Notebook on an antibody Fv against an enterobacterial phage tail assembly protein

The surface covered here is a mostly oily patch of helix and loop, edged with acidic side chains. The target is a phage tail assembly protein from Enterobacteriaceae, and the sequence used may be only one domain of it. The binder is an antibody Fv, a heavy-chain and a light-chain variable domain, whose CDR loops rest on the patch. All structures and binding effects described here are computed; none has been measured.

The target sequence: MEKTNENTITLNTPIKRGEQVITEITLLKPTAGTLRGVGLAAVANSDVDALIKVLPRMTIPALTPQECAAMELPDIVELAGKVIGFLSPNSAA

The starting Fv, heavy chain then light chain: VH: QVQLVESGPALVKPTQTLTLTCSFSGFSLSTKNLPFSWIRQPPGKALEWLALIVGEEMKYYSSSLKTRLTISKDTSKSQVVLTMTNMDPVDTATYYCARLHINFRAGSFDFDLWGRGTLVTVSS VL: QPVLTQPPSASGTPGQRVTISCSGSSSNFGKGGVSWYQQVPGTAPKLLIYGNNKRPSGVPDRFSGSKSATSASLAISGLQSEDEADYYCAALSSKATNYWVFGGGTKLTVL

The predicted pose of the binder on its target:
Amino acid sequence: MEKTNENTITLNTPIKRGEQVITEITLLKPTAGTLRGVGLAAVANSDVDALIKVLPRMTIPALTPQECAAMELPDIVELAGKVIGFLSPNSAA
Amino acid sequence: QVQLVESGPALVKPTQTLTLTCSFSGFSLSTKNLPFSWIRQPPGKALEWLALIVGEEMKYYSSSLKTRLTISKDTSKSQVVLTMTNMDPVDTATYYCARLHINFRAGSFDFDLWGRGTLVTVSS
Amino acid sequence: QPVLTQPPSASGTPGQRVTISCSGSSSNFGKGGVSWYQQVPGTAPKLLIYGNNKRPSGVPDRFSGSKSATSASLAISGLQSEDEADYYCAALSSKATNYWVFGGGTKLTVL
């Protein structure tokens, strides 16, 4: 039985990089380096500008800031929810 | 007290460009990242979503109207602006500014604060 | 054209329970949950239910919501004359050409 990675989301709107099509994003557990130069409180409070700065540092494949800013609303909200889940270990699942 | 107030009312001629301003006030926290939306309602008809801005750069539009719509936000003036080109009599409606509340944990989305609305009439 | 289907009208007498349905597809009831709005004629809509079944502060507990895979329901118990209004469901659609889709609205008459 295959196990699904809980830190992987399937994009509702795939991201295109020329001929490459990205359909899934895996989030890495953040480190202090991931949050460098970004206010921890801003990320925890769902500051979109802070999220756009952090996501490229913790996604596989690594997203560009431009791709994050252009992402469809359902996808960026799902990714943001995963990021917040890492920062709030007592959050309800 | 938290408020959203739309500019207007307005009377425009066909083909003219409509510009609506939503002034927001009374928020205790920074509004830089709060999502704001425009929603319209033709007389006697259902609500129709038009546009959403998240932060100052993430903009989303109804696909049927996207070539005619521009949304922008000026946090320093506490304003969200909608521009709609090539107005037609079928665009006559009450236009609402609304705040979108996103519950990231639950993944839910709701319009929890609405302006009073502004009537836009496009002459025939 | 609304993507979510509601009955155009509903009615009840004071004290009764009324339900208003909202039908869609699984793409219209994606991850965002269903919200319900009350609109008294001549006024702006007001959020009544969010996240399928949650009430914002100030909404009486006689309003309740539920959801299945392709439909949602608003229930109003203990119907009162001030509940006479238009009611709209809404959802975030992952596949529709508009992100937010509203139902066509239901006019509730209190007899």
């Amino acid at each position: 039985m295959e196990k699904t990675n809980e830190n992987t989301i399937t994009l509702n709107t795939p991201i295109k990089r020329g001929e490459q099509v990205i359909t899934e994003i895996t989030l890495l557990k953040p480190t202090a380096g991931t949050l460098r130069g970004v206010g921890l409180a801003a990320v925890a409070n769902s500051d979109v500008d802070a999220l756009i700065k952090v996501l490229p540092r913790m996604t596989i494949p690594a997203l560009t800031p431009q791709e994050c800013a252009a992402m469809e609303l359902p996808d960026i909200v799902e990714l943001a929810g995963k990021v917040i889940g890492f920062l709030s270990p007592n959050s309800a699942a | 007290q938290v408020q959203l107030v739309e500019s207007g009312p307005a009377l425009v001629k066909p083909t003219q460009t409509l510009t609506l301003t939503c002034s927001f006030s009374g928020f205790s926290l920074s509004t830089k990242n709060l999502p704001f939306s425009w929603i319209r309602q033709p007389p006697g008809k259902a609500l129709e979503w038009l546009a959403l801005i998240v932060g100052e750069e993430m903009k989303y539009y109804s696909s049927s109207l996207k070539t005619r719509l521009t949304i922008s936000k000026d946090t320093s003036k506490s304003q969200v602006v909608l521009t709609m080109t090539n107005m037609d009599p079928v665009d006559t409606a009450t236009y609402y500014c609304a705040r979108l509340h996103i519950n990231f944990r639950a993944g839910s989305f709701d319009f929890d604060l609405w302006g009073r609305g502004t009537l836009v009439t496009v002459s025939s | 054209q609304p993507v979510l289907t509601q009955p155009p009208s509903a009615s009840g007498t004071p004290g009764q329970r009324v339900t208003i349905s909202c039908s869609g597809s699984s793409s219209n009831f994606g991850k965002g949950g269903v919200s319900w709005y009350q609109q008294v004629p001549g006024t702006a809509p007001k959020l009544l239910i969010y996240g399928n079944n949650k009430r914002p502060s100030g909404v009486p507990d006689r309003f309740s919501g539920s959801k299945s895979a392709t439909s949602a329901s608003l229930a109003i118990s203990g119907l009162q004359s001030e509940d006479e209004a238009d009611y709209y469901c809404a959802a975030l659609s992952s596949k529709a050409t508009n992100y937010w889709v509203f139902g066509g609205g239901t006019k509730l008459t209190v007899l």

Residues are numbered sequentially along each chain, not by an antibody scheme. On the target, V48, I52, L73, I76, V77, A80 and I84 supply most of the oily surface, while D47, D49, E72 and E78 supply negative charge. In the starting model, heavy-chain F104 in CDR-H3 lies against target S46, V77, A80 and I84, and heavy-chain M58 in CDR-H2 covers V48, I52 and I76. Heavy-chain N33 in CDR-H1 hydrogen-bonds to D47. On the light chain, K31 in CDR-L1 forms a salt bridge with E78, and Y99 in CDR-L3 hydrogen-bonds to E72. This design is the first incumbent, the one each new candidate is compared with until another replaces it.

The first candidate carries heavy-chain M58F+Y60N, both in CDR-H2, and light-chain S94T in CDR-L3. It is less likely to bind, by the model, so the incumbent stays. Before the change, M58 touches target V48, I52 and I76, Y60 hydrogen-bonds to the backbone of M71 and rests on E72 and L73, and S94 is only marginally near N12. The model cannot place the changed version with confidence, so no new contacts can be read. Phenylalanine is bulkier and stiffer than methionine and may sit less easily among those oily residues, but the three mutations are not separated.

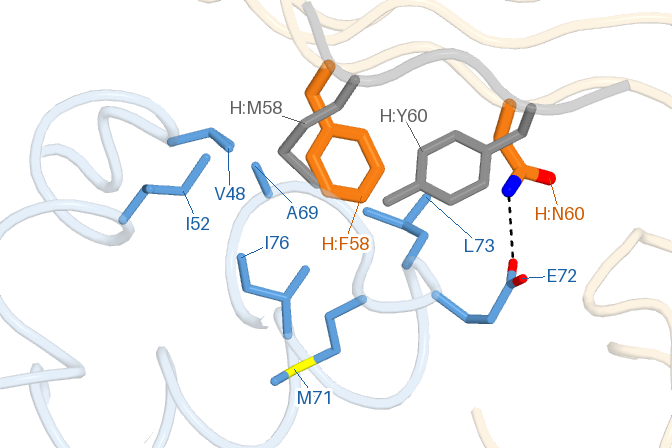
Heavy-chain M58F and Y60N, with the old side chains in gray, the new ones in orange and target residues V48, I52, A69, M71, E72, L73 and I76 in blue. These views use one predicted model apiece and draw its polar contacts as dashes; the discussion ignores those that don't recur across predictions.

Next come heavy-chain F104K in CDR-H3 and light-chain L92H+S94D in CDR-L3. By the model this candidate, too, is less likely to bind, and the incumbent is unchanged. F104 is the broad aromatic contact to target S46, V77, A80 and I84; L92 has only slight contact with L73 and P74, and S94 with N12. Again the complex is not placed confidently. A charged lysine is a poor match for the oily group F104 touches, which probably contributes, though the light-chain mutations could also matter.

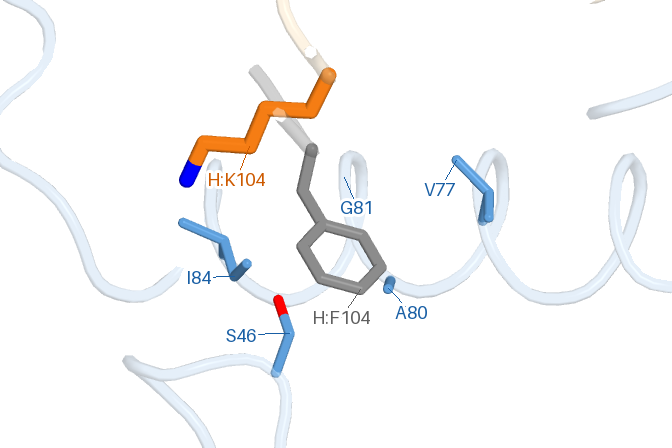
Heavy-chain F104K beside target residues S46, V77, A80, G81 and I84.

A single mutation follows: heavy-chain I102P, in CDR-H3. The model rates it less likely to bind, and the incumbent remains. I102 rests on target V77 in the incumbent. What P102 would do is unclear, because the predicted placement is not reliable. Loss of the oily contact with V77 may be part of the cost, since proline offers a smaller side chain.

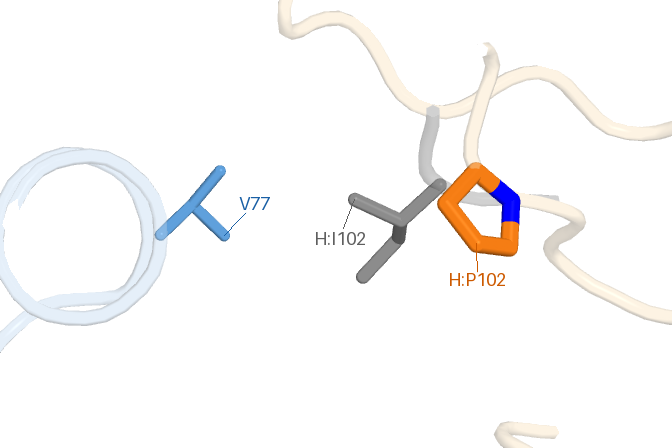
Heavy-chain I102P near target residue V77, with the variant laid onto the earlier design's pose.

The next candidate combines heavy-chain V54L in CDR-H2, heavy-chain A106K in CDR-H3 and light-chain G32F in CDR-L1. It is more likely to bind, by the model, and all three mutations carry forward. L54 keeps the contact with target V48 that V54 had. Position 106 has no steady contact before or after. At light-chain position 32, glycine has no side chain to offer, whereas F32 reaches P74 and E78. That added aromatic surface is a plausible reason for the gain, but the mutations arrive together and none can be given sole credit.

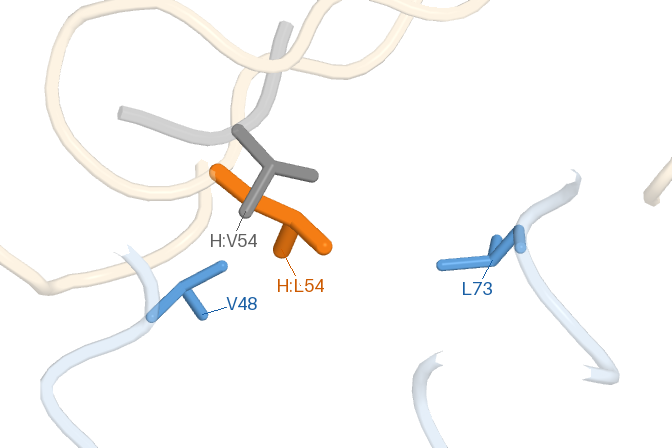
Heavy-chain V54L with target residues V48 and L73.

Heavy-chain L54M then changes the same CDR-H2 position again. The candidate is about as likely to bind as the incumbent, by the model, and L54 is retained. M54 still covers target V48 and adds L73, while light-chain F32 picks up V77. Leucine and methionine are both oily and similar in size, which may be why the exchange is nearly neutral; the extra contacts bring no clear predicted benefit.

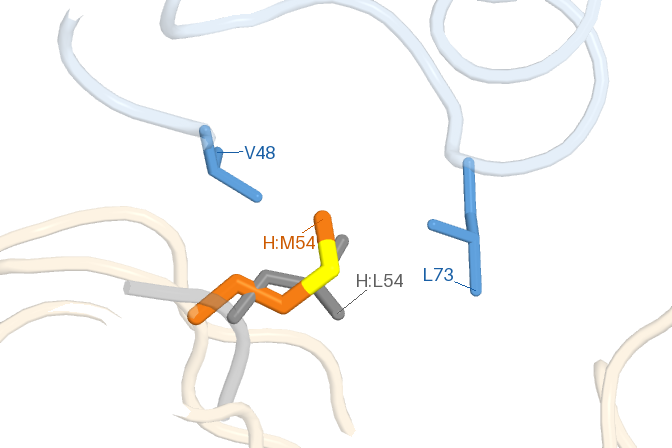
Heavy-chain L54M with target residues V48 and L73.

Heavy-chain R105L in CDR-H3 is paired with light-chain W100Y in CDR-L3. Predicted binding is about the same, and neither mutation is kept. R105 touches target S91 in the incumbent, whereas L105 turns up against I84. W100 rests on L73, a contact Y100 does not hold steadily. Light-chain F32 also gains V77. The oily contacts gained may offset the one lost, but the pair leaves the separate effects unknown.

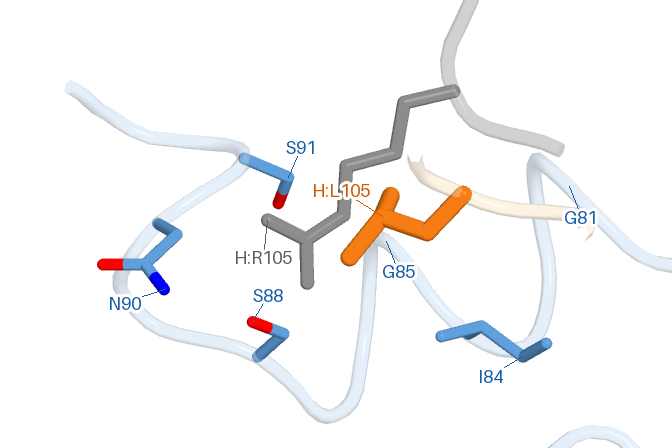
Heavy-chain R105L with target residues G81, I84, G85, S88, N90 and S91.

Heavy-chain N33K, in CDR-H1, is tried alone. It is more likely to bind, by the model, and K33 joins the incumbent. N33 hydrogen-bonds to target D47 and lies against it; K33 keeps the close contact and forms salt bridges with both D47 and D49. A positive side chain facing two negative ones is the likely reason. Light-chain F32 also gains contact with V77 in this model.

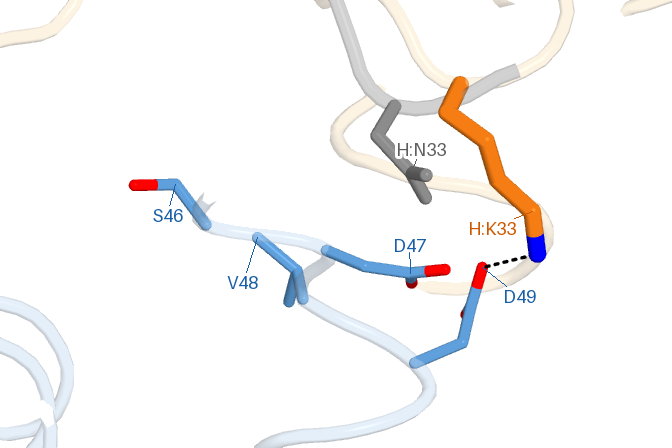
Heavy-chain N33K with target residues S46, D47, V48 and D49.

Two heavy-chain mutations come next, M58L in CDR-H2 and F109L in CDR-H3. Together they make the candidate more likely to bind, by the model, and both are carried forward. M58 touches target V48, I52 and I76, but L58 keeps only I52. F109 and L109 both rest on V77. The listed contacts therefore do not explain the gain. They show only that leucine is accepted at both oily positions, without saying which mutation matters more.

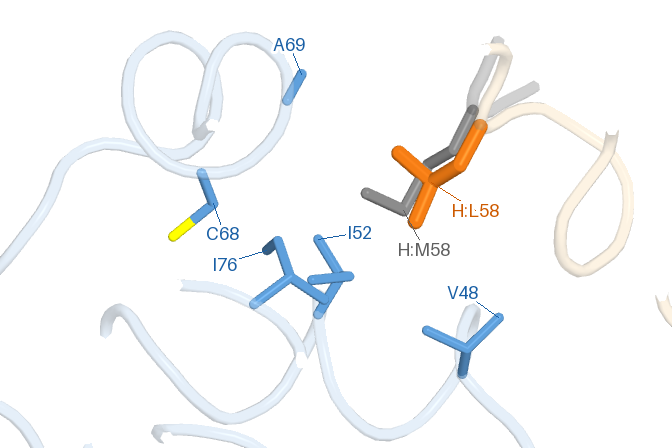
Heavy-chain M58L with target residues V48, I52, C68, A69 and I76.

Light-chain F32L in CDR-L1 tests another oily residue at position 32. The model finds it less likely to bind, and F32 stays in the incumbent. F32 touches target P74, V77 and E78; L32 retains only V77. The smaller leucine, which lacks an aromatic ring, probably covers too little of this edge. Because nothing else is changed, the predicted loss belongs to this mutation.

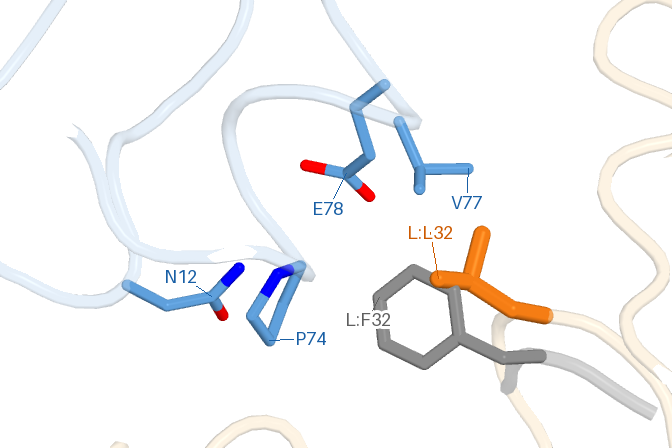
Light-chain F32L with target residues N12, P74, V77 and E78.

Heavy-chain R105L returns, this time by itself. The candidate is about as likely to bind as the incumbent, by the model, so R105 is kept. In the current incumbent, R105 touches target I84 and S88, and its side chain hydrogen-bonds to the backbone of S88. L105 holds only I84. The polar contacts at S88 thus appear to add little here, perhaps because the oily contact with I84 survives.

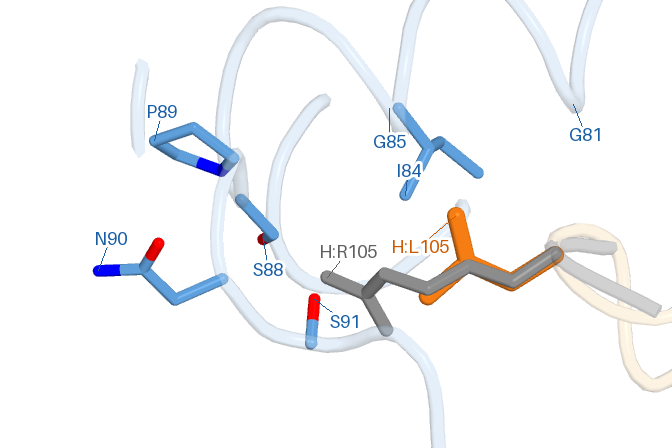
Heavy-chain R105L with target residues G81, I84, G85, S88, P89, N90 and S91.

In CDR-L3, light-chain A96Q puts a longer polar side chain where alanine was. Predicted binding is about the same, and A96 remains. A96 rests on target E72; Q96 has no steady contact, though nearby light-chain S94 now touches N12. One small contact gives way to another, which fits the lack of a clear change.

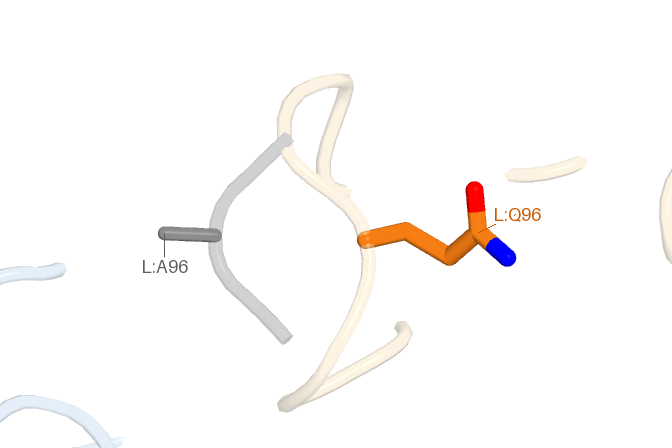
Light-chain A96Q, with the old binder laid onto the new pose and no target residue close enough to be drawn.

Another candidate joins heavy-chain K33N in CDR-H1 to light-chain F32G in CDR-L1, restoring the starting residue at both positions. It is far less likely to bind, by the model, and the incumbent is untouched. N33 still lies against target D47 but has no salt bridge to D47 or D49. G32 loses the contacts F32 makes with P74, V77 and E78. Light-chain L92 gains P74 and S94 gains N12, while A96 loses E72. Loss of charge pairing and aromatic cover together probably accounts for the large drop, though this pair cannot divide it between them.

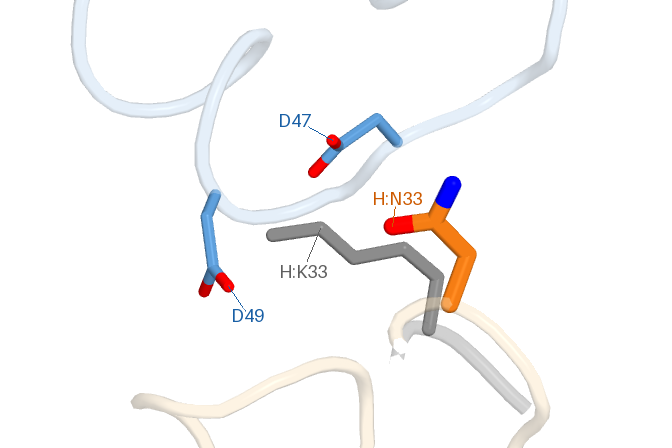
Heavy-chain K33N with target residues D47 and D49.

Heavy-chain L54R places a positive charge in CDR-H2. The model calls this candidate far less likely to bind, and L54 is kept. L54 sits on target V48, while R54 comes only marginally near V48 and L73. Elsewhere on the heavy chain, L52 loses L73, F104 loses I84, and the backbone of E56 loses its hydrogen bond to D49; L109 gains L73. A charged side chain suits this oily spot poorly, which is the likely reason for the large predicted loss.

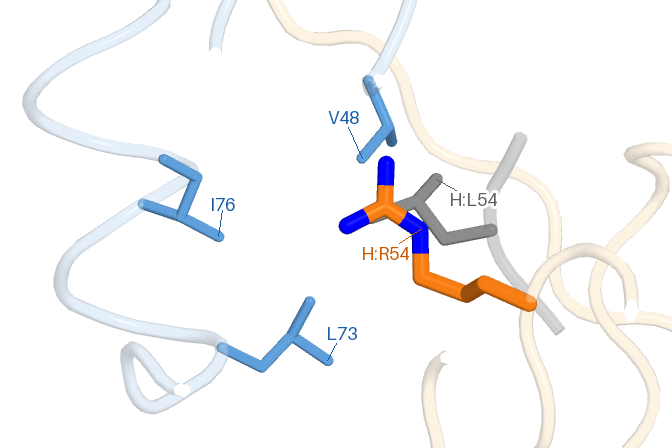
Heavy-chain L54R with target residues V48, L73 and I76.

Heavy-chain Y60K, also in CDR-H2, exchanges an aromatic side chain for a charged one. By the model the candidate is about as likely to bind, and Y60 stays. Y60 rests on target E72 and L73; K60 instead hydrogen-bonds to the backbone of A69 and M71. Light-chain Y99 gains a hydrogen bond to the backbone of L73. Meanwhile heavy-chain K33 loses its close packing with D47 and its salt bridge with D49, and R105 loses its packing against S88. The new polar contacts may balance these losses.

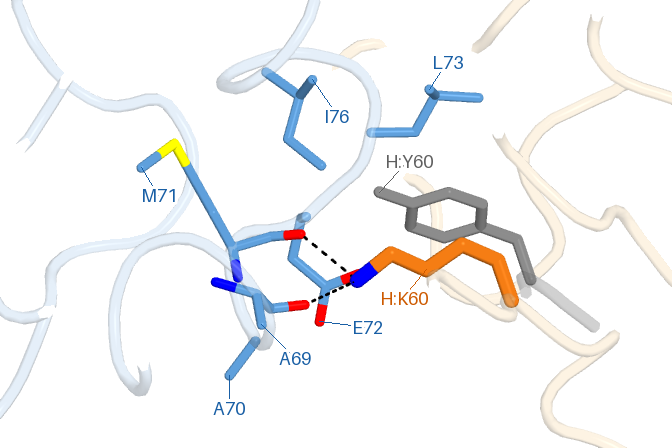
Heavy-chain Y60K with target residues A69, A70, M71, E72, L73 and I76.

Heavy-chain P35N in CDR-H1 is combined with heavy-chain I102P in CDR-H3. This candidate is more likely to bind, by the model, and both mutations enter the incumbent. Neither P35 nor N35 has a steady target contact. I102 no longer has one either, whereas P102 rests on target S46. Heavy-chain F104 gains a backbone hydrogen bond to S46 and contact with L51, though L52 loses L73 and R105 loses its packing on S88. With I102 already off the target, proline has less to give up than it did against the starting design. That may help explain the different result, but the part played by N35 is not isolated.

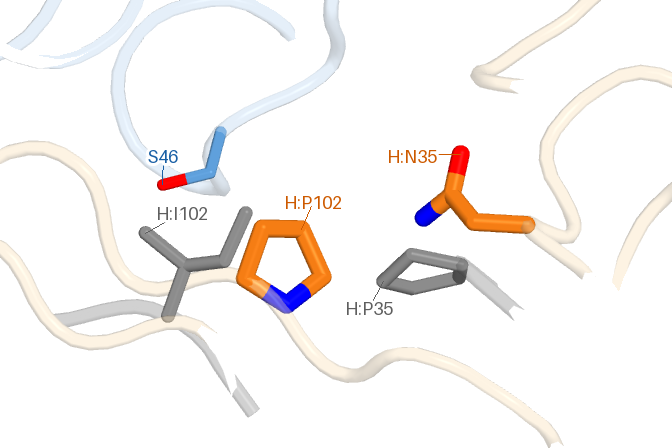
Heavy-chain P35N and I102P with target residue S46.

Light-chain A96G, in CDR-L3, removes a small side chain. The candidate is about as likely to bind, by the model, and A96 is retained. Neither A96 nor G96 has a steady contact with the target in this comparison, so little change is unsurprising.

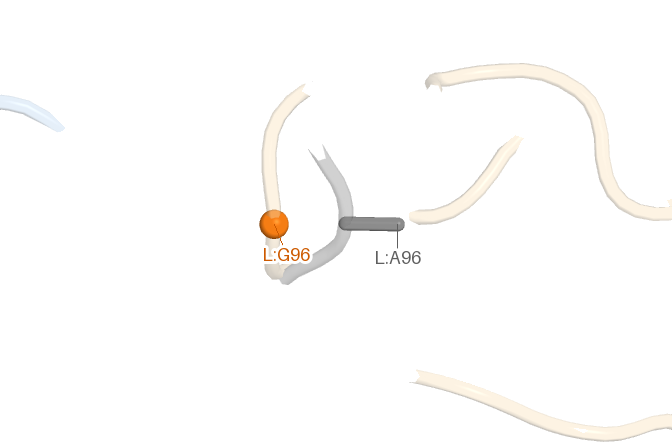
Light-chain A96G, with no target residue close enough to be drawn.

Heavy-chain R105L appears once more, now with light-chain L92V in CDR-L3. This pairing is less likely to bind, by the model, and the incumbent holds. R105 rests on target I84 and hydrogen-bonds to the backbone of S88; L105 instead spreads over S46, V77, A80 and I84. L92 has slight contact with L73 and V77, which V92 does not keep. On the heavy chain, L52 regains L73, and Y60 regains E72 and a hydrogen bond to the backbone of M71. E56 also moves away from the like charge of D49, but K33 loses its packing and salt bridge with D47. Losing that charge pair may contribute, yet the many gains mean the contacts do not settle the matter. R105L alone was nearly neutral in an earlier incumbent, so L92V or the combination is open to suspicion, not proven at fault.

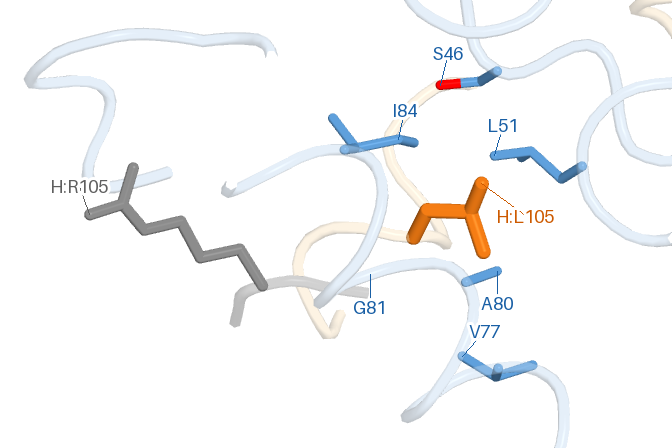
Heavy-chain R105L, with the old binder laid onto the new pose and target residues S46, L51, V77, A80, G81 and I84.

The overall best is the incumbent formed with P35N+I102P. Relative to the start, it carries heavy-chain N33K+P35N+V54L+M58L+I102P+A106K+F109L and light-chain G32F. It is far more likely to bind than the starting design, by the model, and its predicted interface is confident. Whether it binds in reality is unknown.

The final Fv, heavy chain then light chain: VH: QVQLVESGPALVKPTQTLTLTCSFSGFSLSTKKLNFSWIRQPPGKALEWLALILGEELKYYSSSLKTRLTISKDTSKSQVVLTMTNMDPVDTATYYCARLHPNFRKGSLDFDLWGRGTLVTVSS VL: QPVLTQPPSASGTPGQRVTISCSGSSSNFGKFGVSWYQQVPGTAPKLLIYGNNKRPSGVPDRFSGSKSATSASLAISGLQSEDEADYYCAALSSKATNYWVFGGGTKLTVL

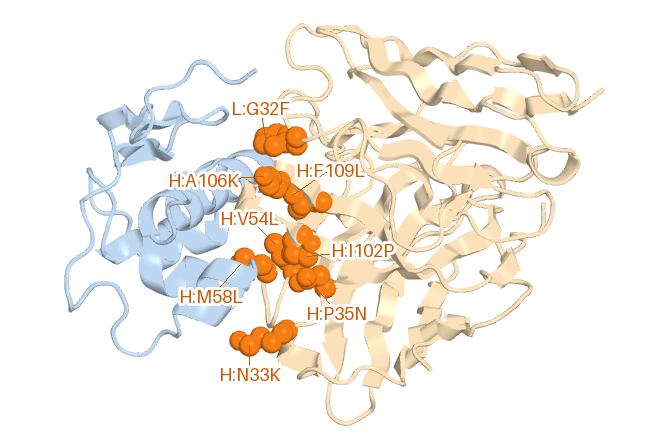
The whole final complex, with the target pale blue, the binder pale orange and the side chains that differ from the start shown as orange spheres.

What this target wants, as far as the predictions show, is an oily center with positive charge placed at its acidic edges. Heavy-chain position 33 favors lysine, which can pair with target D47 and D49. Light-chain K31 similarly meets E78, although that residue was never varied. Light-chain position 32 favors a large aromatic side chain: phenylalanine covers P74, V77 and E78, and shrinking it to leucine alone lowers predicted binding.

Heavy-chain position 54 needs an uncharged oily side chain against V48. Leucine and methionine look interchangeable there, while arginine is strongly disfavored. Position 58 appears to accept leucine near I52, and position 109 accepts it against V77, but their shared trial hides the separate effects. Heavy-chain F104 makes the widest contact in the final model, spanning S46, V48, L51, V77, A80 and I84. Keeping it aromatic is sensible, though the lysine tested there came with other mutations.

Some positions are more forgiving. Heavy-chain position 60 tolerates tyrosine or lysine, and light-chain position 96 shows little preference among alanine, glutamine and glycine. At heavy-chain position 105, arginine and leucine are nearly equal when exchanged alone. Proline at heavy-chain position 102 depends on its surroundings: disfavored in the starting design, it belongs to a favored pair later. The predictions therefore favor keeping the charge pairs and the oily core, avoiding charge against V48, and retesting a mutation when the design around it has changed.